Researcher: A tryptophan on a helix sits in the site this nanobody faces, with a target strand nearby. The target is an HNH nuclease domain-containing protein from Mycoplasmatota.

Target sequence: MALINQKKAMEIWEFWLGNKTEDKDFAGRRIVKSAYNVRNSVCGWNIDHLIPITKGGKTTYGNCYPINIKTNEIKADQTTWTDNNTRWQVQKIEPTEYENSDGSTSLVKTYNYIPIDQD

Starting nanobody: QVQLVESGGGLVQPGGSLRLSCAASGFTISDYPMGWFRQDPGKEREFVAALFAHPRLMAYADSVKGRFTISRDNAKNTLYLQMNNPKPEDTAVYYCARSPGRFFIQYVPALKYWGQGTQVTVSS

This is the structural model for those sequences.
């Protein structure tokens, strides 16, 4: 996985989470903004490429989400995987619009973590 | 307890406008992506619009883009769908939904938090 520097990581955090100082990732694991890449913390986080770079994924806001380091280790480079009895899948969603500060909109190609049923 | 209550449905003329409301309780709406879906009789629910926790990030189905606007009022804990220039094919029961987590999910079977729906009828 390509490294994302702290400045870019904070931009990605703020894009998705705004001014929050903590939250939970898609799998329910805690993330704390100040713990970027703190691997020995239960709330350490880094940036996941939903479509991995090794599978052609790009470093864009719609493909880059802050997640807990343990969540990222479980997902690795998979686009379908299991985490704590939930089956997850990466799916492209409807084109997402970002409203710029001048009132214009930009199209953002967005991917999402989708929980799918397991029997 | 998470509760979602839709209101504002009714009969509207083509070319008019209607605003749907979804009053939320049991959570803060700015913390979760939320969206609107609609359902024709005998069909599956289909995605209409989503507003992410990020206040400037939203998504629209192609069929409503440019006509419908999703928004929220954090002080009232309420999500809105402004329906401008409705067409007869927009006739449906409209449902508000909350994502289970940080990302909005368009896959209907994965969504667990729904309102009871509000009927919109666009006269021909």
């Amino acid at each position: 996985m390509a490294l994302i520097n702290q400045k870019k990581a904070m931009e990605i955090w703020e894009f998705w989470l705004g001014n929050k100082t903590e939250d939970k990732d898609f799998a329910g694991r805690r993330i704390v903004k100040s713990a970027y890449n703190v691997r020995n913390s239960v709330c350490g986080w880094n940036i996941d490429h939903l479509i991995p770079i090794t599978k052609g994924g790009k470093t864009t806001y719609g493909n880059c989400y802050p997640i807990n380091i343990k969540t990222n280790e479980i997902k690795a480079d998979q686009t379908t995987w299991t985490d704590n009895n939930t089956r997850w899948q990466v799916q492209k969603i409807e084109p997402t619009e970002y409203e710029n500060s001048d009132g214009s909109t930009s199209l953002v190609k967005t991917y999402n973590y989708i929980p799918i049923d397991q029997d | 307890q998470v509760q979602l209550v839709e209101s504002g449905g009714g009969l509207v003329q083509p070319g008019g406008s209607l605003r749907l409301s979804c009053a939320a309780s049991g959570f803060t709406i700015s913390d979760y992506p939320m969206g609107w879906f609609r359902q024709d009789p005998g069909k599956e629910r289909e995605f209409v619009a989503a507003l992410f926790a990020h206040p400037r990030l939203m998504a629209y189905a192609d069929s409503v883009k440019g006509r419908f606007t999703i928004s929220r009022d954090n002080a009232k804990n309420t999500l809105y769908l402004q329906m401008n220039n409705p067409k007869p094919e927009d006739t449906a029961v409209y449902y508000c939904a909350r994502s289970p987590g940080r990302f909005f999910i368009q896959y209907v079977p994965a969504l667990k938090y729904w309102g009871q729906g509000t009927q919109v009828t666009v006269s021909s």

Modeller: Every structure and binding verdict here comes from computation rather than experiment. Numbering runs sequentially along each chain, without an antibody scheme, making that target tryptophan W16.

Researcher: The first candidate swaps Y to R at position 107, in the binder's CDR3, where tyrosine rests on target I114 and I116. True or false: predicted binding falls below that of the start.

Modeller: True, it is predicted to bind less well, so the start remains the running best. No reliable pose emerges, so blaming lost hydrophobic packing in this background is only an inference.

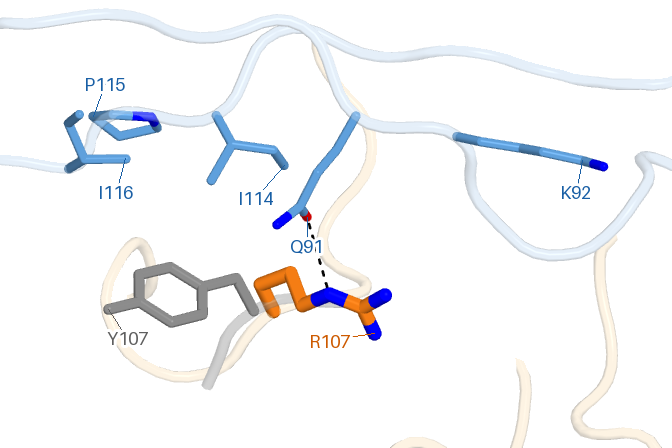
Y to R at position 107, with the old side chain gray, the new one orange, and target residues including I114, P115 and I116 blue. Dashes in these pictures mark polar contacts in a single prediction; the description keeps to bonds found in a majority of the models.

Researcher: Binder D31, in CDR1, forms a salt bridge with target K20. What is the expected effect of D to Y at position 31?

Modeller: Essentially none is expected, and D31 stays. Tyrosine only grazes K20, which suggests the bridge is dispensable.

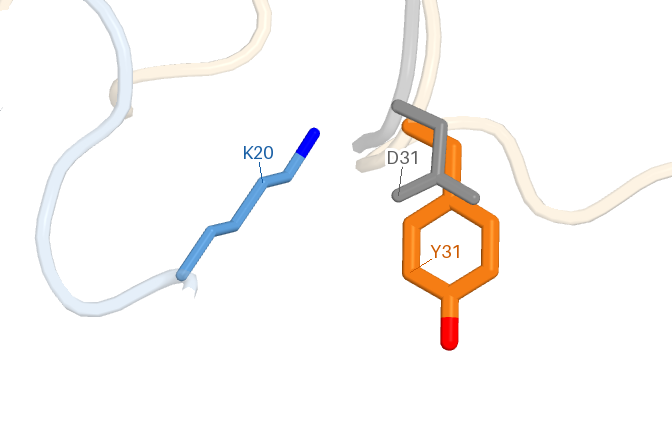
D to Y at position 31, beside target K20.

Researcher: Binder P109, in CDR3, has no steady target contact. Would P to K at position 109 loosen the grip?

Modeller: No, the modelled grip stays about the same. Lysine finds no lasting partner either. Like every tie, this swap is set aside.

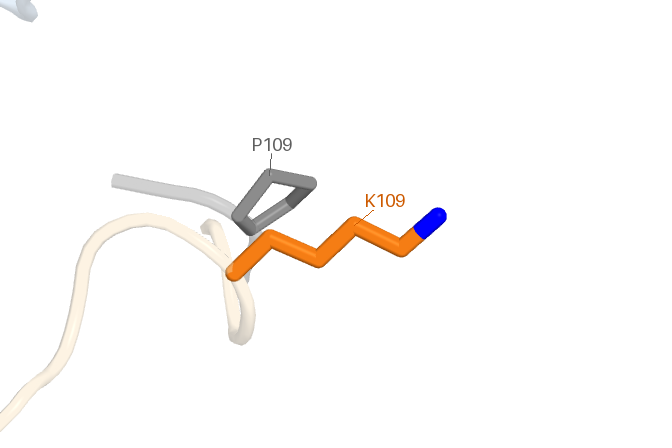
P to K at position 109, with no target residue close enough to draw.

Researcher: In CDR2, R56 lies against target Y98 and E99, with a backbone-to-backbone hydrogen bond to E99. Does R to F at position 56 retain less affinity?

Modeller: No, predicted affinity is about equal. Phenylalanine keeps both the packing and the bond, which needs no particular side chain.

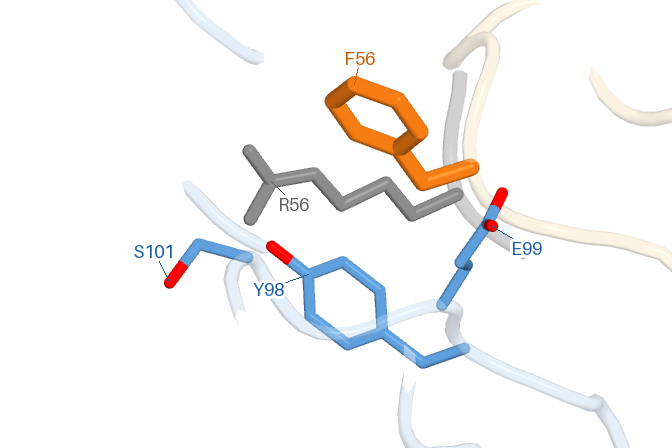
R to F at position 56, with target Y98, E99 and S101.

Researcher: In CDR3, the F104 backbone bonds to target N112, while Q106 touches target I93 and E94 and bonds to the E94 backbone. Are F to H at position 104 and Q to M at position 106 expected to increase affinity?

Modeller: No, little change is expected. Histidine merely brushes target Y65 and N112, methionine brushes N112, and binder I105 leaves target I114 and P115. The contacts don't explain why these losses are tolerated.

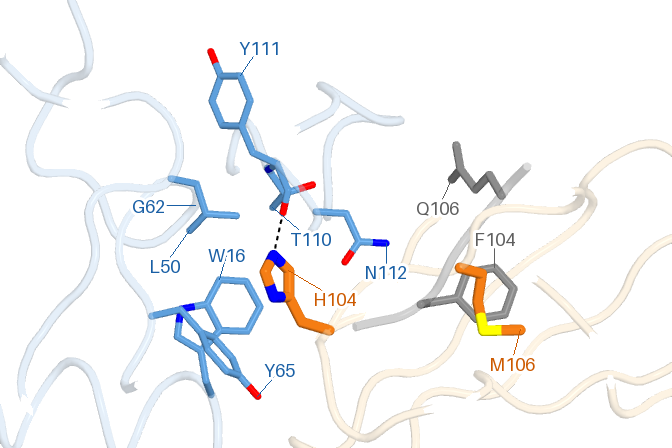
F to H at position 104 and Q to M at position 106, with the old binder overlaid on the new pose near target Y65 and N112.

Researcher: Binder F103, in CDR3, nestles against target F26, Y65, N112 and Y113. With F to E at position 103, would binding get stronger?

Modeller: No, computed binding stays about the same. Glutamate keeps only F26, while binder F52 loses target I93 and binder I105 loses target I114. The ring's broad packing seems to add little here.

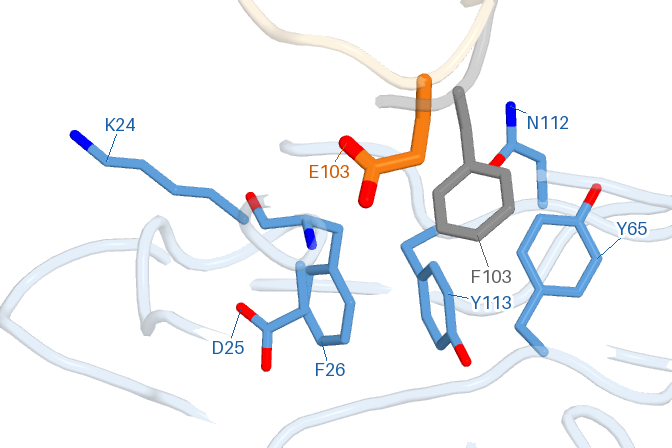
F to E at position 103, among target F26, Y65, N112 and Y113.

Researcher: Now take F to Y at position 103, at that same patch, plus I to L at position 105, where isoleucine contacts target I114 and P115. True or false: this candidate binds less well than the running best.

Modeller: False, it is predicted to bind about as well. Tyrosine keeps target F26, N112 and Y113 but not Y65, leucine only skims N112, and binder F52 loses target I93. The isoleucine's packing appears expendable.

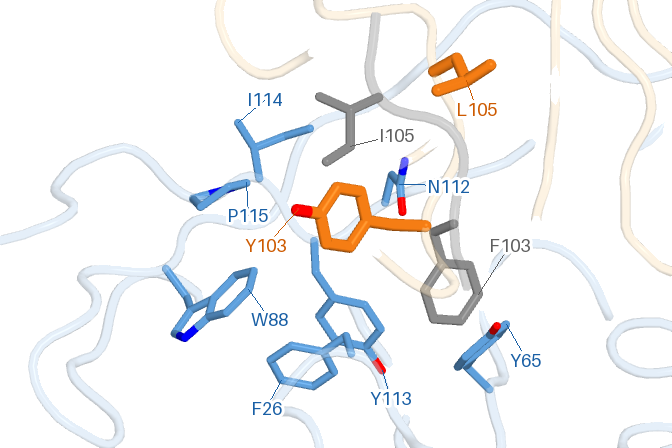
F to Y at position 103 and I to L at position 105, with target F26, N112, Y113 and I114.

Researcher: In CDR2, M58 pairs backbones with target E97. In CDR3, R102 touches target L17 and salt-bridges target D23, but sits near the target's positive K20. What should M to R at position 58 with R to G at position 102 do?

Modeller: They are expected to enhance binding, and both enter the running best. R58 keeps the backbone bond and adds a salt bridge to target E99, while G102 bonds to D23 through its backbone. Binder F52, H54 and I105 lose target I93, Y98 and I114, respectively. The new charge pair or relief of repulsion near K20 could be responsible, but neither swap is isolated.

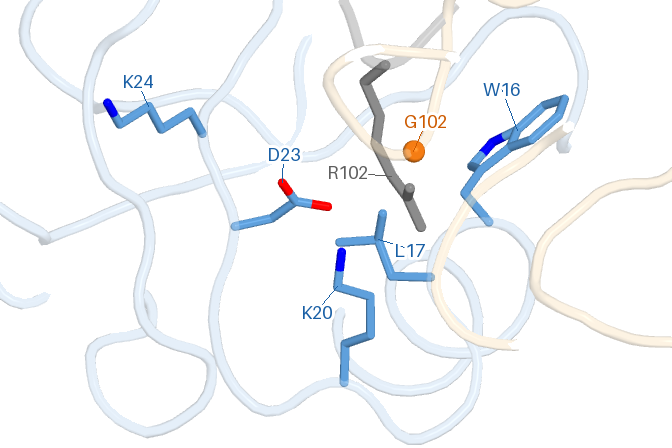
R to G at position 102, near target L17, K20 and D23.

Researcher: Binder R58 now holds target E97 and E99, and binder Q106 still meets target I93 and E94. Would R to K at position 58 with Q to R at position 106 lose grip?

Modeller: No, the predicted grip is much the same. Lysine keeps the backbone bond but drops the E99 bridge, while arginine gains a bridge to E94 and a hydrogen bond to target T96. These may cancel, or neither may matter much.

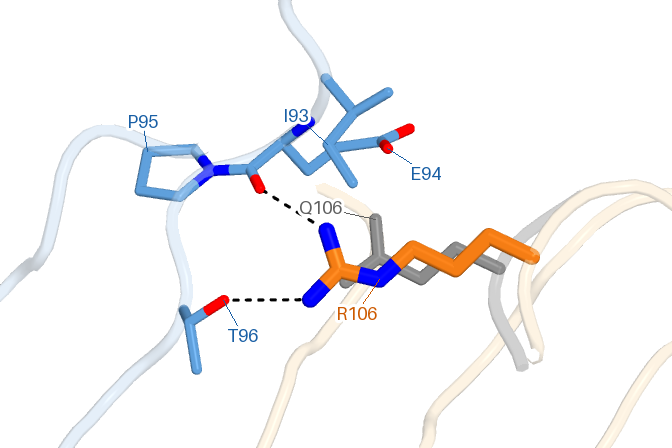
Q to R at position 106, with target I93, E94 and T96.

Researcher: Binder L57, in CDR2, sits among target F15, W16, T96 and Y98. Does L to D at position 57 retain less affinity than the running best?

Modeller: Yes, it is predicted to retain far less, so leucine stays. The complex has no dependable pose. Probably a carboxylate pays heavily to shed water in this aromatic pocket and cannot replace leucine's nonpolar surface.

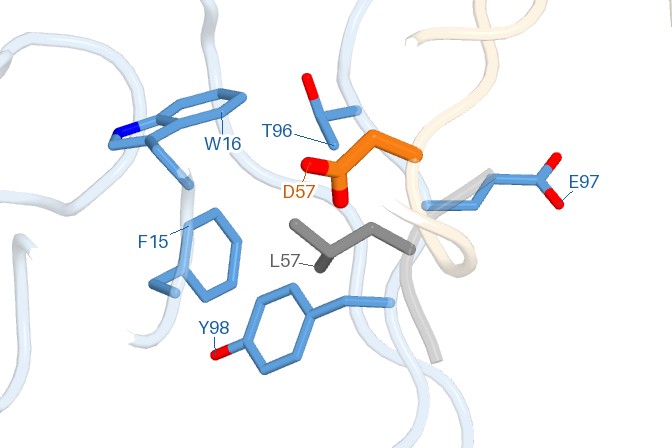
L to D at position 57, among target F15, W16, T96 and Y98.

Researcher: Binder R56 currently touches target Y98, E99 and S101 and bonds to the E99 backbone, while binder F104 leans on target F26. Are R to S at position 56 and F to L at position 104 expected to raise affinity?

Modeller: No, it is expected to hold level. Serine keeps everything except S101, and leucine lies against target W88 and Y113 instead. Position 56 again seems to work mainly through its backbone.

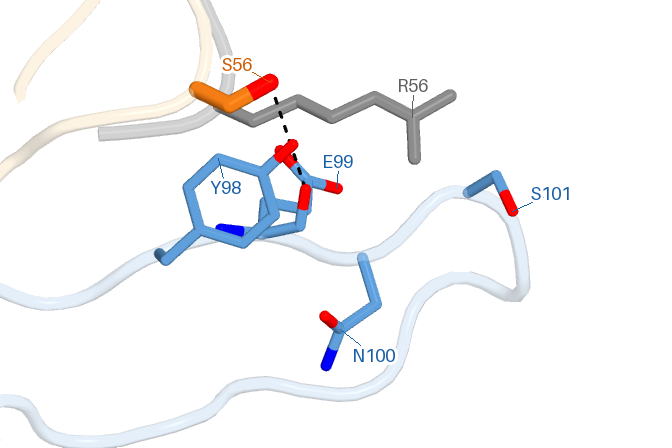
R to S at position 56, with target Y98, E99 and S101.

Researcher: In CDR2, H54 touches target F15, and binder Q106 retains its contacts with target I93 and E94. With H to Y at position 54 and Q to Y at position 106, would binding strengthen?

Modeller: No, it is predicted to weaken, and both are dropped. Y54 reaches target F15 and Y98, while Y106 keeps the packing but loses the bond to the E94 backbone. Methionine at 106 also loses that bond in a candidate that ties, so bulk at either position may be the trouble.

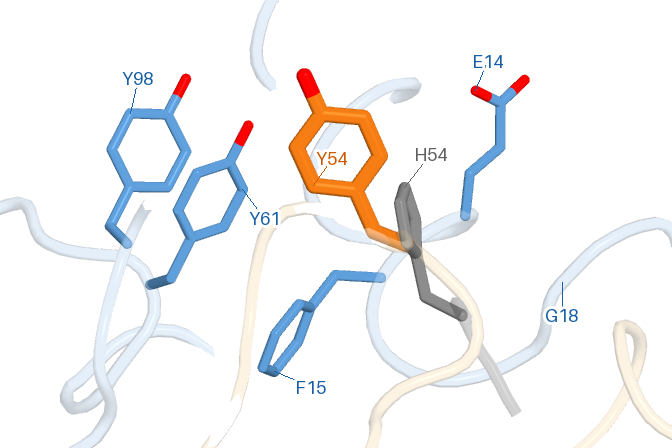
H to Y at position 54, near target F15, G18 and Y98.

Researcher: Consider H to N at position 54 alone, replacing that ring against target F15. True or false: the binder no longer binds as well as the running best.

Modeller: False, it is predicted to bind better and becomes the running best. Asparagine hydrogen-bonds to the backbone of target E14 and F15 and fits against F15 and G18, although binder R56 loses its packing against target E99. A small amide probably suits the exposed backbone at this helix end.

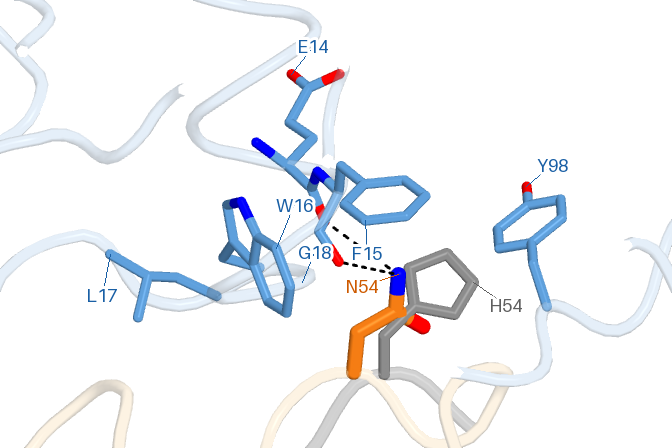
H to N at position 54, with target E14, F15 and G18.

Researcher: Binder D31 now bonds through its backbone to target K20, and binder R56 touches target Y98 and bonds to the E99 backbone. What is expected from D to H at position 31 with R to Y at position 56?

Modeller: No appreciable effect is expected. Histidine keeps the K20 bond. Tyrosine lies against Y98 and E99 and keeps the backbone pairing, though not the additional bond to E99. Backbone contacts plausibly explain the tolerance.

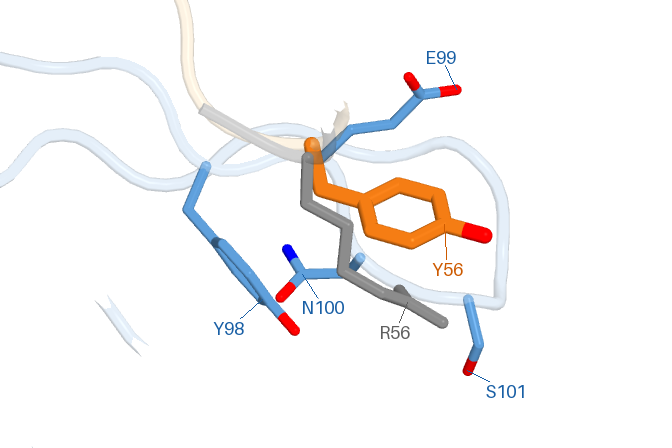
R to Y at position 56, beside target Y98 and E99.

Researcher: In CDR2, A53 hardly reaches target W16, L17 and K20, while binder F103 now contacts target W16, L17, D25, Y65 and P66. Would A to V at position 53 with F to Y at position 103 lose grip?

Modeller: No, the modelled grip tightens, and both join the running best. Valine presses against L17 and K20, and tyrosine settles on target F26 and Y65. Valine may fill spare room. The earlier candidate with Y103 only ties, but its background and companion swap differ, so the credit cannot be divided.

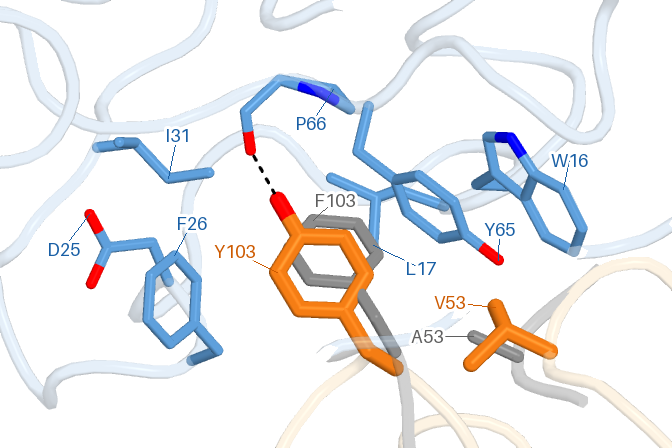
A to V at position 53 and F to Y at position 103, with target W16, L17, F26 and Y65.

Researcher: Binder P100, in CDR3, makes no persistent target contact. Does P to E at position 100 retain less affinity?

Modeller: No, computed affinity is about the same, probably because glutamate doesn't engage the target either.

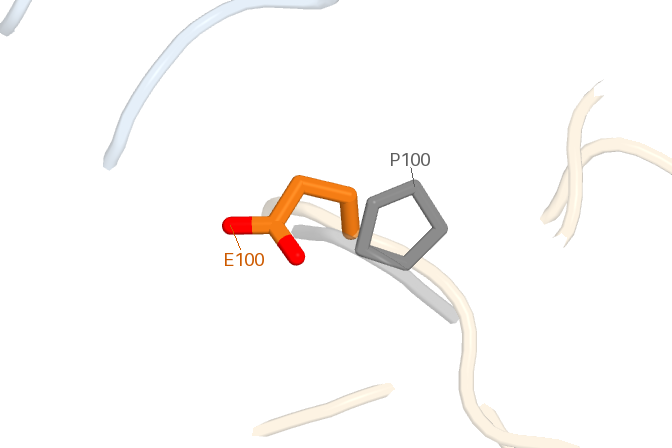
P to E at position 100, with no target residue within drawing range.

Researcher: Binder P33, in CDR1, also lacks a regular partner. Is P to V at position 33 expected to increase affinity?

Modeller: No, no real change is expected. Valine likewise forms no stable contact.

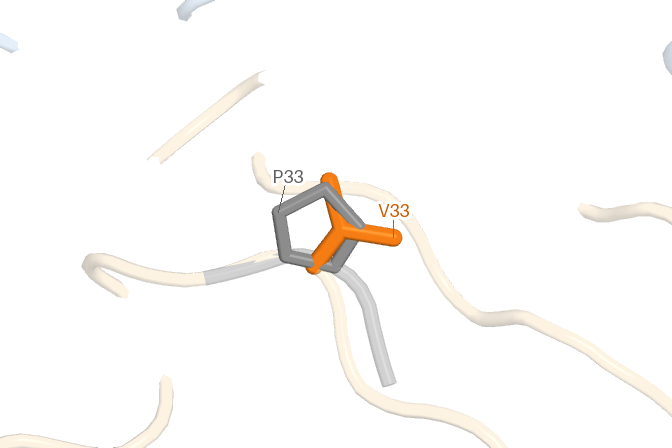
P to V at position 33, with no target residue near enough to show.

Researcher: Suppose the running best carries P to E at position 100, away from the interface, and Y to R at position 107, where tyrosine now rests on target I114 and P115. Would binding get stronger?

Modeller: No, predicted binding stays about the same. Binder E100 remains unengaged. R107 lies along target I93 and I114 and salt-bridges target E94, which is no longer close to binder D62. The bridge may offset losing the ring. Since this arginine is predicted to hurt the starting design, its effect seems to depend on context.

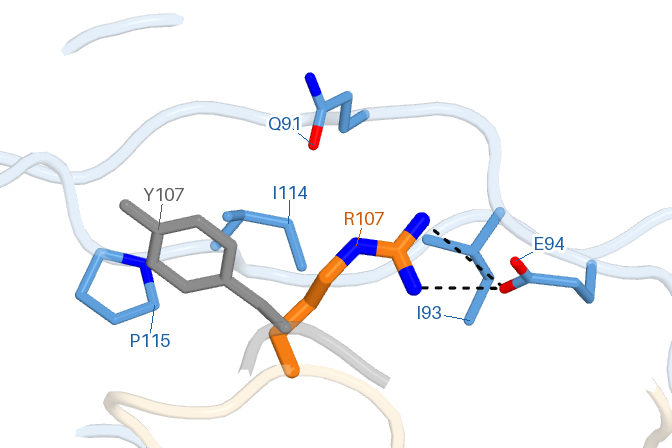
Y to R at position 107, with target I93, E94, I114 and P115.

Researcher: Which design is best overall?

Modeller: The one carrying A to V at position 53, H to N at position 54, M to R at position 58, R to G at position 102 and F to Y at position 103. It is predicted to bind far better than the start, with a confidently modelled interface.

Final sequence: QVQLVESGGGLVQPGGSLRLSCAASGFTISDYPMGWFRQDPGKEREFVAALFVNPRLRAYADSVKGRFTISRDNAKNTLYLQMNNPKPEDTAVYYCARSPGGYFIQYVPALKYWGQGTQVTVSS

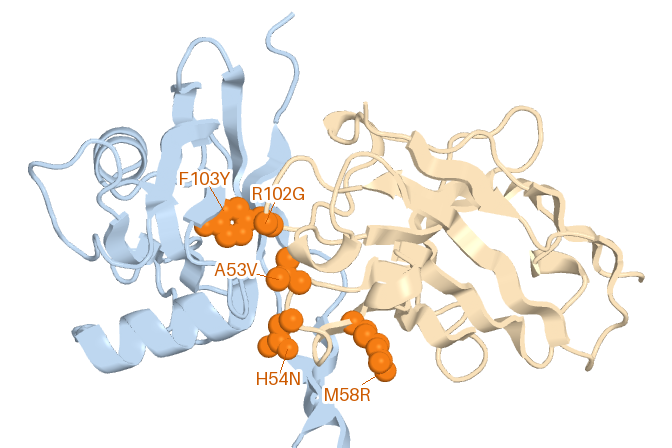
The final complex, with the target pale blue, the binder pale orange, and side chains that differ from the start as orange spheres.

Researcher: What does this target want from a binder?

Modeller: The predictions favor an interface built around CDR2. Binder position 57 wants a hydrophobic side chain like leucine against target F15, W16, T96 and Y98, and position 54 a small amide that bonds to the target F15 backbone. Positions 56 and 58 pair backbones with target E99 and E97, and 56 accepts varied side chains.

They also favor binder R58 together with G102, although the arginine's salt bridge is absent from the final model, and V53 together with Y103. In CDR3, Y107 covers target I114 and P115 and is the safer choice there, while binder positions 31, 33, 100 and 109 tolerate the swaps tried.

Above all, the predictions argue against aspartate at 57. They also disfavor tyrosines at 54 and 106 together and, more tentatively, a positive charge beside target K20.